Mutations in a minibinder against a bacterial response regulator

The starting design is a 92-residue helical minibinder that lies against a response regulator transcription factor from the Terrabacteria group, mainly through its third and fourth helices. The binding effects described here may be plausible, but they and the structures are computed predictions, not measurements.

Target sequence: MDAQGPNVLLIDRQPLFLAALSSLLTAPPVRAGVQVAHDTDAGLEIALRGDVHLVFCEVRSEPIPGVEVAARLSQVTPRVPVILLGELEDERLMAAALQTSVAGMFTKDAALDEFLVGVQTVLSGHRAVGANLMGLVLARLNDTSPHARRPASQLSPTELDILTMIGEAKSIPVIAAARGISHKTVRNHLANIYRKLELRSRTEAMLCAARMGLTAN

Starting binder sequence: SRSSRDFDEAEEAVKKLVRDVADNGLSEDDVDSAVNTLIAVGGYNEALFVFVLNILVDFFLFGDDDDDDDDRLLRFIKRLVQYFVRRRRRRR

Here is the predicted structure of the unmutated complex.
Amino acid sequence: MDAQGPNVLLIDRQPLFLAALSSLLTAPPVRAGVQVAHDTDAGLEIALRGDVHLVFCEVRSEPIPGVEVAARLSQVTPRVPVILLGELEDERLMAAALQTSVAGMFTKDAALDEFLVGVQTVLSGHRAVGANLMGLVLARLNDTSPHARRPASQLSPTELDILTMIGEAKSIPVIAAARGISHKTVRNHLANIYRKLELRSRTEAMLCAARMGLTAN
Amino acid sequence: SRSSRDFDEAEEAVKKLVRDVADNGLSEDDVDSAVNTLIAVGGYNEALFVFVLNILVDFFLFGDDDDDDDDRLLRFIKRLVQYFVRRRRRRR
């Protein structure tokens, strides 16, 4: 028995686009089983049944925007990758999406061979950014902010330990000594923590630690 | 097919390279050599180059890598993305 192609869900309100994309994906080389939804409520209902391997979602979908669809589907088991589709006019939304859990992003005018390569990239477990959007990737790579490299809601174990010590009101020298690292290295970790948690000061970091339950009452 | 095999082989080669960089770092000479090789591939097979580029970008942007070699890997990826963006502008 030959293996089935992936099960794909398309979430978009544009029926002509959906028909074209469905035809593309059901044909070789992808050979997908395709389901469509015209809004994100219907789309999420289908995706949560557990038989969808990949979702395409228009970035401005309603009632839940495409970035939020991706966030919700990244938290189910098994995770369902989401590729955002948009127009060049959506550049700000697409740039923001690079900092999230989306599996990929393309403009709807992407070249056919590029798009199909991108689909295979995502199905292989990697993220894919369309060629027209690589300028956004370059801009993010030129941004030395730690925000550009990590989701804001996720701390490494080292970062969590340092945030805990900040919540305990320990100074940078004390933290450095406790971990056997330089003051510069502690400051680099703090910069990442502040970026990930959108904090602007040590006081905010201490309050954040308390809210997360990292400090004893 | 041959095309599918080429992408599978490229994917595994890129994954190995990225793991080697993460584990052992890259010298500046290694970075220059890798950049030149990938640019040569891009001149021959743009779809394969885009595939490779997306794997590298994904590994850098979303990998959990906190060692001191990030600057070398960052420069490597920037040079490839910059090359691609500039080349695409010339052809479009």

Positions up to 92 below belong to the binder, and all higher ones to the target. Binder helix 3 runs past target V117 and T121 and along the loop containing H126, R127 and V129. Helix 4 covers a largely nonpolar helical face formed by target A131, M134, L138 and L141, while helix 1 reaches V117 and H126. Each trial mutates the best design so far, called the incumbent, and is compared with it.

Trial 1 is F60->L + R88->M. F60 rests on target L141, and R88 touches A131 and hydrogen-bonds to N132. With these mutations, the binder is predicted to hold the target less firmly, and they are dropped. No reliable pose emerges, so new contacts are unknown. Losing the polar tip of arginine or the broad ring of phenylalanine could be responsible.

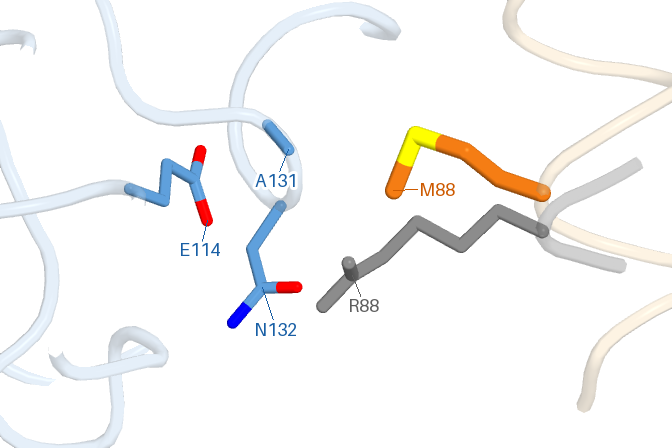
R88->M near target E114, A131 and N132, with the old side chain gray, the new one orange and target residues blue. Here and below, any dashes link polar atoms that lie close in one sampled model; the discussion ignores those that don't recur across predictions.

Trial 2 is N54->I + Q82->L. N54 lies against target A128 and hydrogen-bonds to the V129 backbone, while Q82 touches L138. Predicted binding goes down, and the starting design stays. The variant cannot be placed with confidence. An isoleucine side chain cannot make the hydrogen bond to V129, which may contribute.

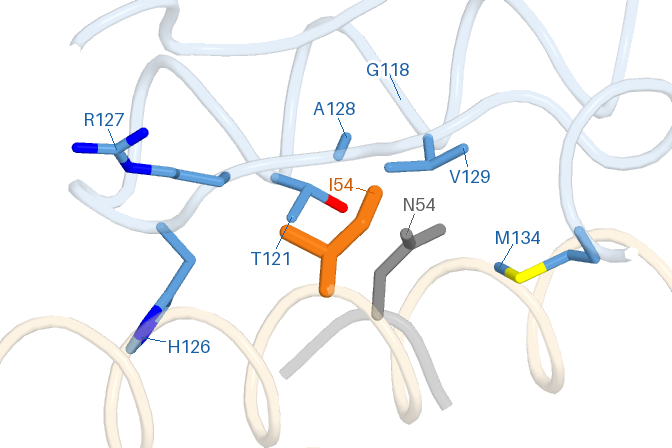
N54->I near target T121, A128 and V129, with the variant laid onto the earlier design's pose.

Trial 3 is F7->M + E11->Q + D58->Y + V85->A. F7 contacts target V117, E11 grazes S124 and H126, D58 hydrogen-bonds to H126 and the R127 backbone, and V85 meets M134. The set makes the binder bind worse in the model and is discarded. Its pose is uncertain, but replacing a small, hydrogen-bonding acid with a bulky ring beside the target loop is one plausible cause.

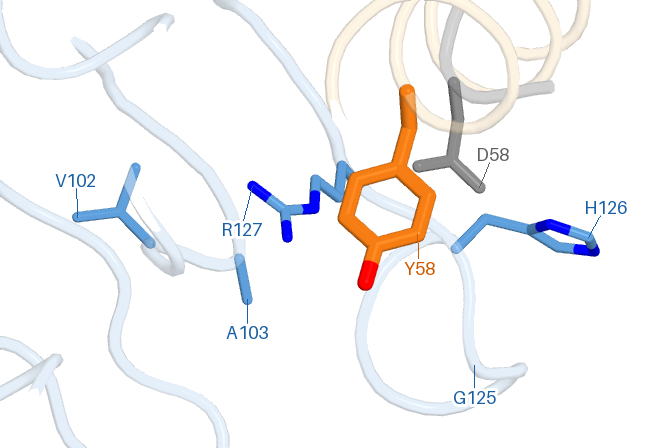
D58->Y near target G125, H126 and R127, with the variant laid onto the earlier design's pose.

Trial 4 is L53->Y + N54->D. L53 touches target M134, and N54 bonds to the V129 backbone. With this pair, the computed hold is weaker, so neither is kept. Again no dependable pose is found. Aspartate lacks the hydrogen-bond donor of asparagine and brings a charge close to the target backbone, while tyrosine may be too large beside M134.

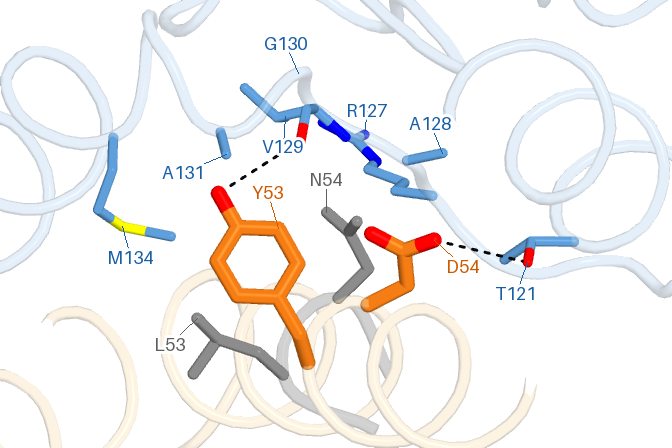
L53->Y + N54->D near target A128, V129 and M134.

Trial 5 is N54->R + L61->F + I77->F + F84->L. Besides the loop contact of N54, this affects L61 at target R140, I77 at L141, and F84 at A131 and M134. Predicted binding falls, and the incumbent stands. Without a trustworthy pose the cause is unresolved, although a long, charged arginine may fit poorly in the space asparagine occupies.

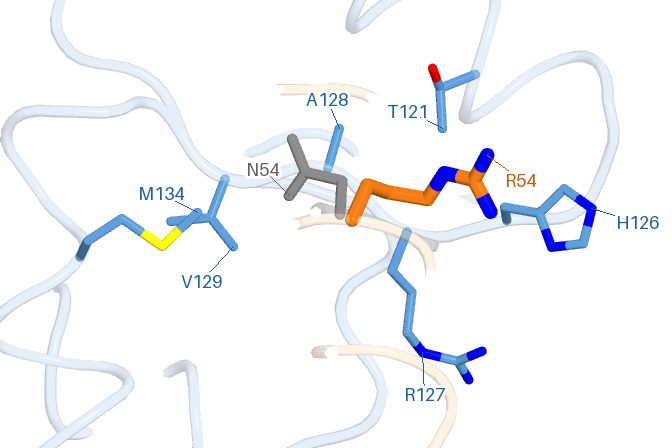
N54->R near target T121, R127, A128 and V129.

Trial 6 is V50->Y + G63->S. Neither V50, in helix 3, nor G63, in the following loop, has a steady target contact. The pair makes the binder bind far better in the model, and this variant becomes the incumbent. Y50 reaches target E114, V117, A131 and M134 and hydrogen-bonds to the backbone of V129 and A131. R88 also gains a salt bridge to E114. Since S63 still makes no steady contact, tyrosine is the likelier source, apparently filling unused space with its ring and anchoring its hydroxyl there, though it is not tested alone.

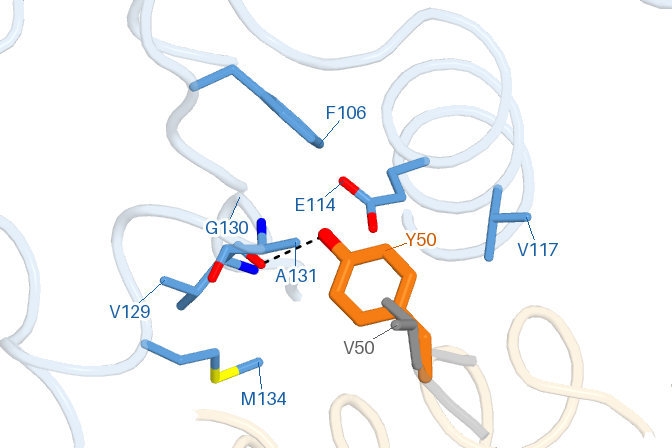
V50->Y among target E114, V117, V129, A131 and M134.

Trial 7 is A47->L + N54->L. A47 only brushes target V117, and N54 still bonds to the V129 backbone. With these mutations, the binder is predicted to hold about as firmly, and the incumbent is retained. L47 spreads over D113, E114 and V117. L54 contacts T121, A128 and V129 without the hydrogen bond, and F51 loses T121. Gains and losses may cancel, so asparagine does not appear indispensable in this setting.

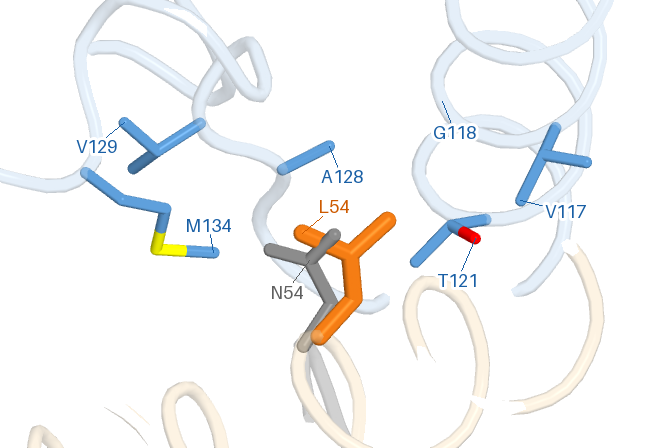
N54->L near target T121, A128 and V129, with the old binder laid onto the new pose.

Trial 8 is F7->Y + A47->L + F62->E + D64->P. F7 touches target V117 and Q120, A47 grazes V117, F62 lies against L98 and R127, and the loop residue D64 has no steady contact. Predicted binding goes up, and all these mutations pass into the new incumbent. Y7 keeps the same partners, L47 again covers D113, E114 and V117, and E62 forms a salt bridge with R127. P64 stays off the interface. Elsewhere V57 gains M134, F60 gains R140 and L61 gains R127, while K78 loses its bond to the L141 backbone. Charge pairing and fuller packing probably help, but their shares cannot be separated.

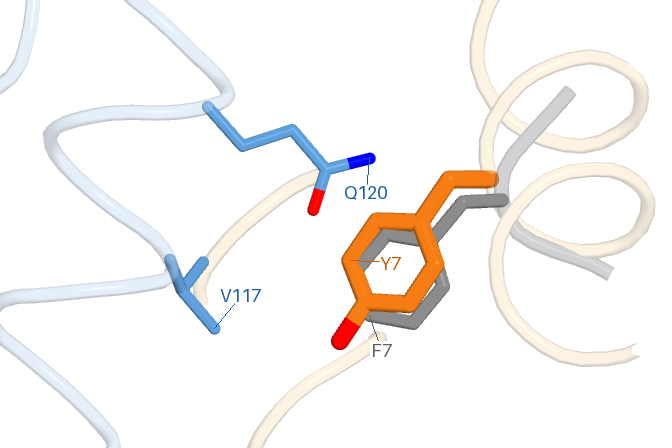
F7->Y beside target V117 and Q120.

Trial 9 is L61->F + I77->L. L61 contacts target R127, and I77 contacts L141. The pair makes the modelled binding worse and is dropped. L77 keeps L141, but F61 meets L98 and R140 instead, and the pose shifts. The E62 salt bridge disappears, as do the contacts of V57 with M134 and F60 with R140. The larger ring may be displacing helix 3.

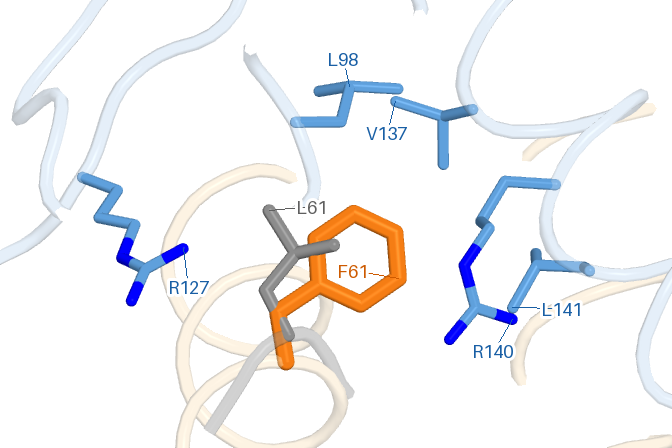
L61->F near target L98, R127 and R140.

Trial 10 is F51->H + L61->K + E62->A + K78->R. F51 covers target V117 and T121, L61 and E62 engage R127, and K78 touches L141 and bonds to N142. With this set, the predicted hold is far weaker, and the incumbent stays. H51 hydrogen-bonds to T121 but leaves V117, K61 bonds to the T100 backbone, and R78 bonds to N142 and the L141 backbone. However, A62 offers no salt bridge, K61 puts positive charge beside R127, and V57 and F60 lose M134 and R140, respectively. Exchanging attraction for repulsion at R127 probably outweighs the new hydrogen bonds.

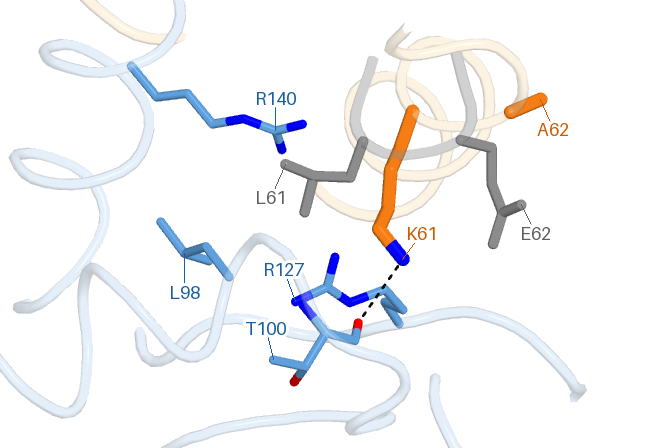
L61->K + E62->A near target T100, R127 and R140.

Trial 11 is E11->D + Y50->F + I55->V + K78->R. E11 hydrogen-bonds to target H126, I55 rests against it, Y50 bonds to the V129 and A131 backbone, and K78 meets L141 and N142. Computed binding goes down, so the set is rejected. D11, V55 and R78 keep their partners. F50 retains most of the ring contacts but loses M134 and the backbone bonds, and F51 slips off V117. This suggests that the tyrosine hydroxyl matters.

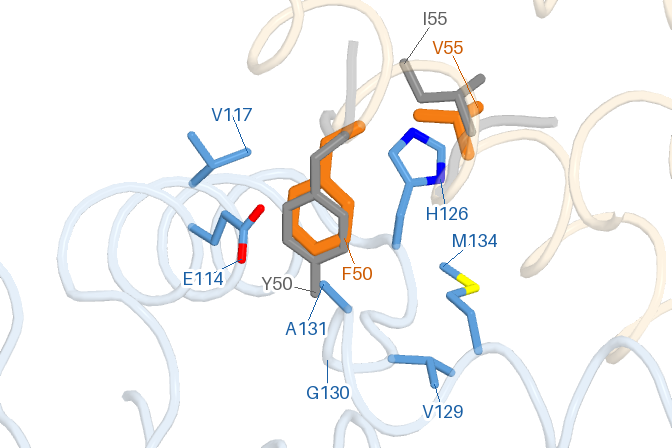
Y50->F + I55->V near target V117, H126, V129 and A131.

Trial 12 is Y7->F + E11->D + Y50->K + V85->I. Y7 touches target V117 and Q120, E11 bonds to H126, Y50 sits between V117 and M134, and V85 meets M134 and L138. These mutations make the binder bind far worse in the model and are discarded. No convincing pose remains. Y50->K is the least conservative change and the likeliest cause, since it replaces both ring and hydroxyl with a flexible, charged chain.

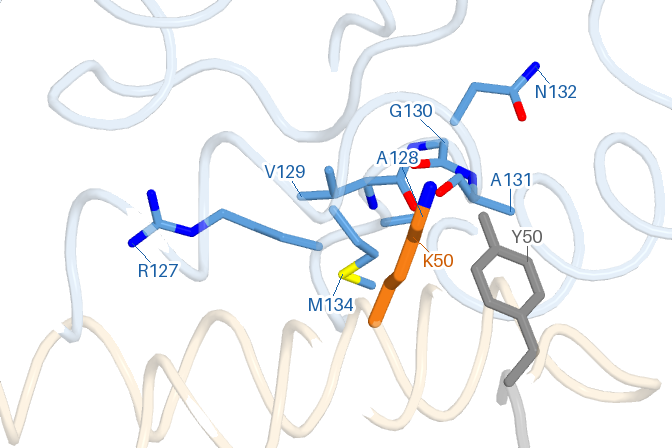
Y50->K near target V129, A131 and M134, with the variant laid onto the earlier design's pose.

Trial 13 is F51->M + V57->L + F60->V + L74->F. F51 contacts target V117 and T121, V57 contacts M134 and V137, F60 spans R140 and L141, and L74 skims L141. With this set, the binder is expected to hold much less firmly, and the incumbent stands. L57 adds V129 and F74 settles on L141, but M51 loses T121 and V60 loses R140. D58 also gives up its packing and salt bridge with R127. Redistributing bulk along helix 3 seems to spoil its fit, even though every replacement is nonpolar.

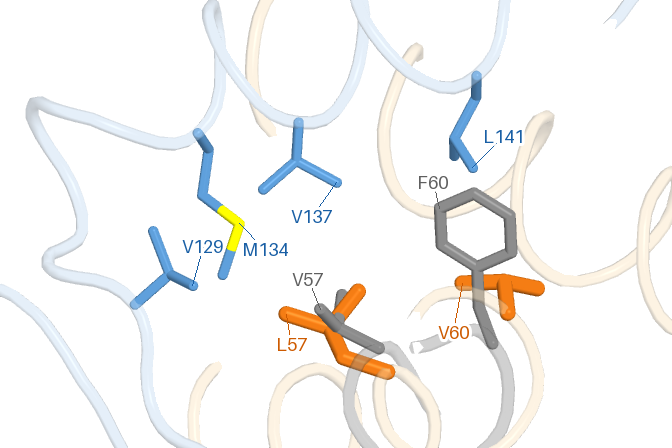
V57->L + F60->V near target V129, M134, V137 and L141, with the old binder laid onto the new pose.

Trial 14 is I55->V + K78->I. I55 touches target H126, and K78 touches L141 while bonding to N142. Predicted binding declines, and neither mutation is kept. V55 and I78 retain H126 and L141, but the bond to N142 is gone, which may account for part of the decline. Y7 loses Q120, F51 loses V117 and V57 loses M134, for reasons the local contacts do not explain.

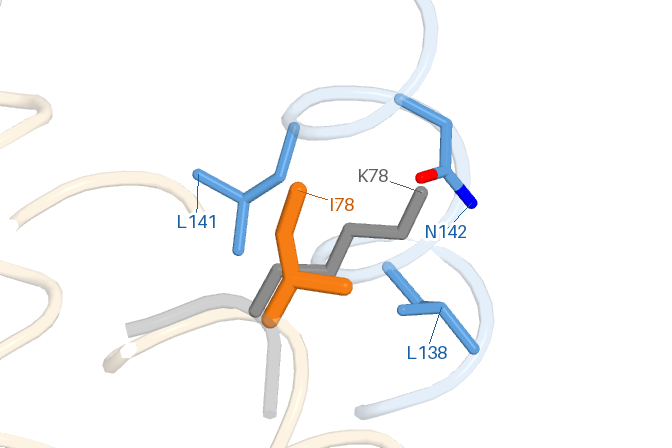
K78->I near target L138, L141 and N142, with the old binder laid onto the new pose.

Trial 15 is D23->A + V81->T. D23 has no steady target contact, whereas V81 sits among V137, L138 and L141. The pair worsens the modelled binding and is dropped. A23 remains off the interface, T81 loses V137, and Y7 loses Q120. A hydroxyl probably suits this nonpolar patch less well than the methyl it replaces, although an indirect effect of D23->A cannot be excluded.

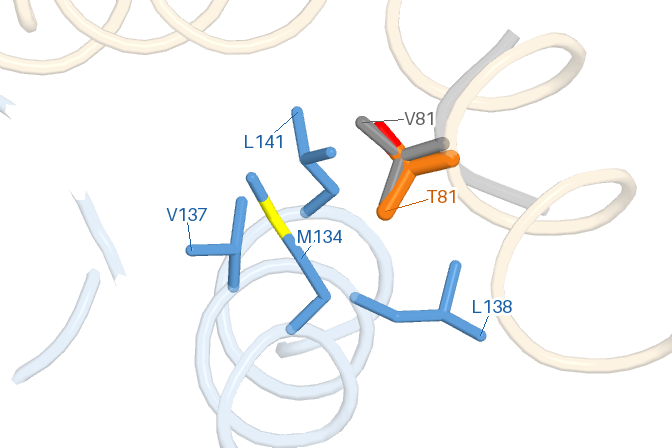
V81->T near target M134, V137, L138 and L141.

The best design overall is the incumbent from trial 8, carrying F7->Y + A47->L + V50->Y + F62->E + G63->S + D64->P. It is predicted to bind far better than the start, with a confidently modelled interface.

Final binder sequence: SRSSRDYDEAEEAVKKLVRDVADNGLSEDDVDSAVNTLIAVGGYNELLFYFVLNILVDFFLESPDDDDDDDRLLRFIKRLVQYFVRRRRRRR

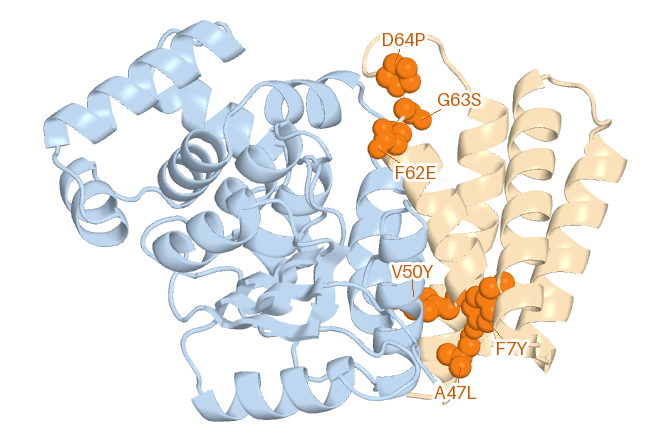
The final complex, with the target pale blue, the binder pale orange and side chains that differ from the start shown as orange spheres.

Because mutations are always combined, preferences at single positions remain inferences. The predictions most clearly favor tyrosine at binder position 50, with its ring between target V117 and M134 and its hydroxyl available to the V129 and A131 backbone. Nearby, they favor L47 and aromatic residues at 7 and 51 over V117. At the target loop, they favor acids at 11, 58 and 62 facing H126 and R127, leucine at 61, and asparagine at 54, where leucine is tolerated alongside L47. The face from M134 to L141 suits closely fitted nonpolar residues at 53, 57, 60, 77, 81, 84 and 85, bordered by K78 bonding to N142 and R88 pairing with E114. The predictions argue against positive charge beside R127, loss of the ring or hydroxyl at 50, extra bulk at 58 or 61, smaller replacements for F51 and F60, and a polar group at 81.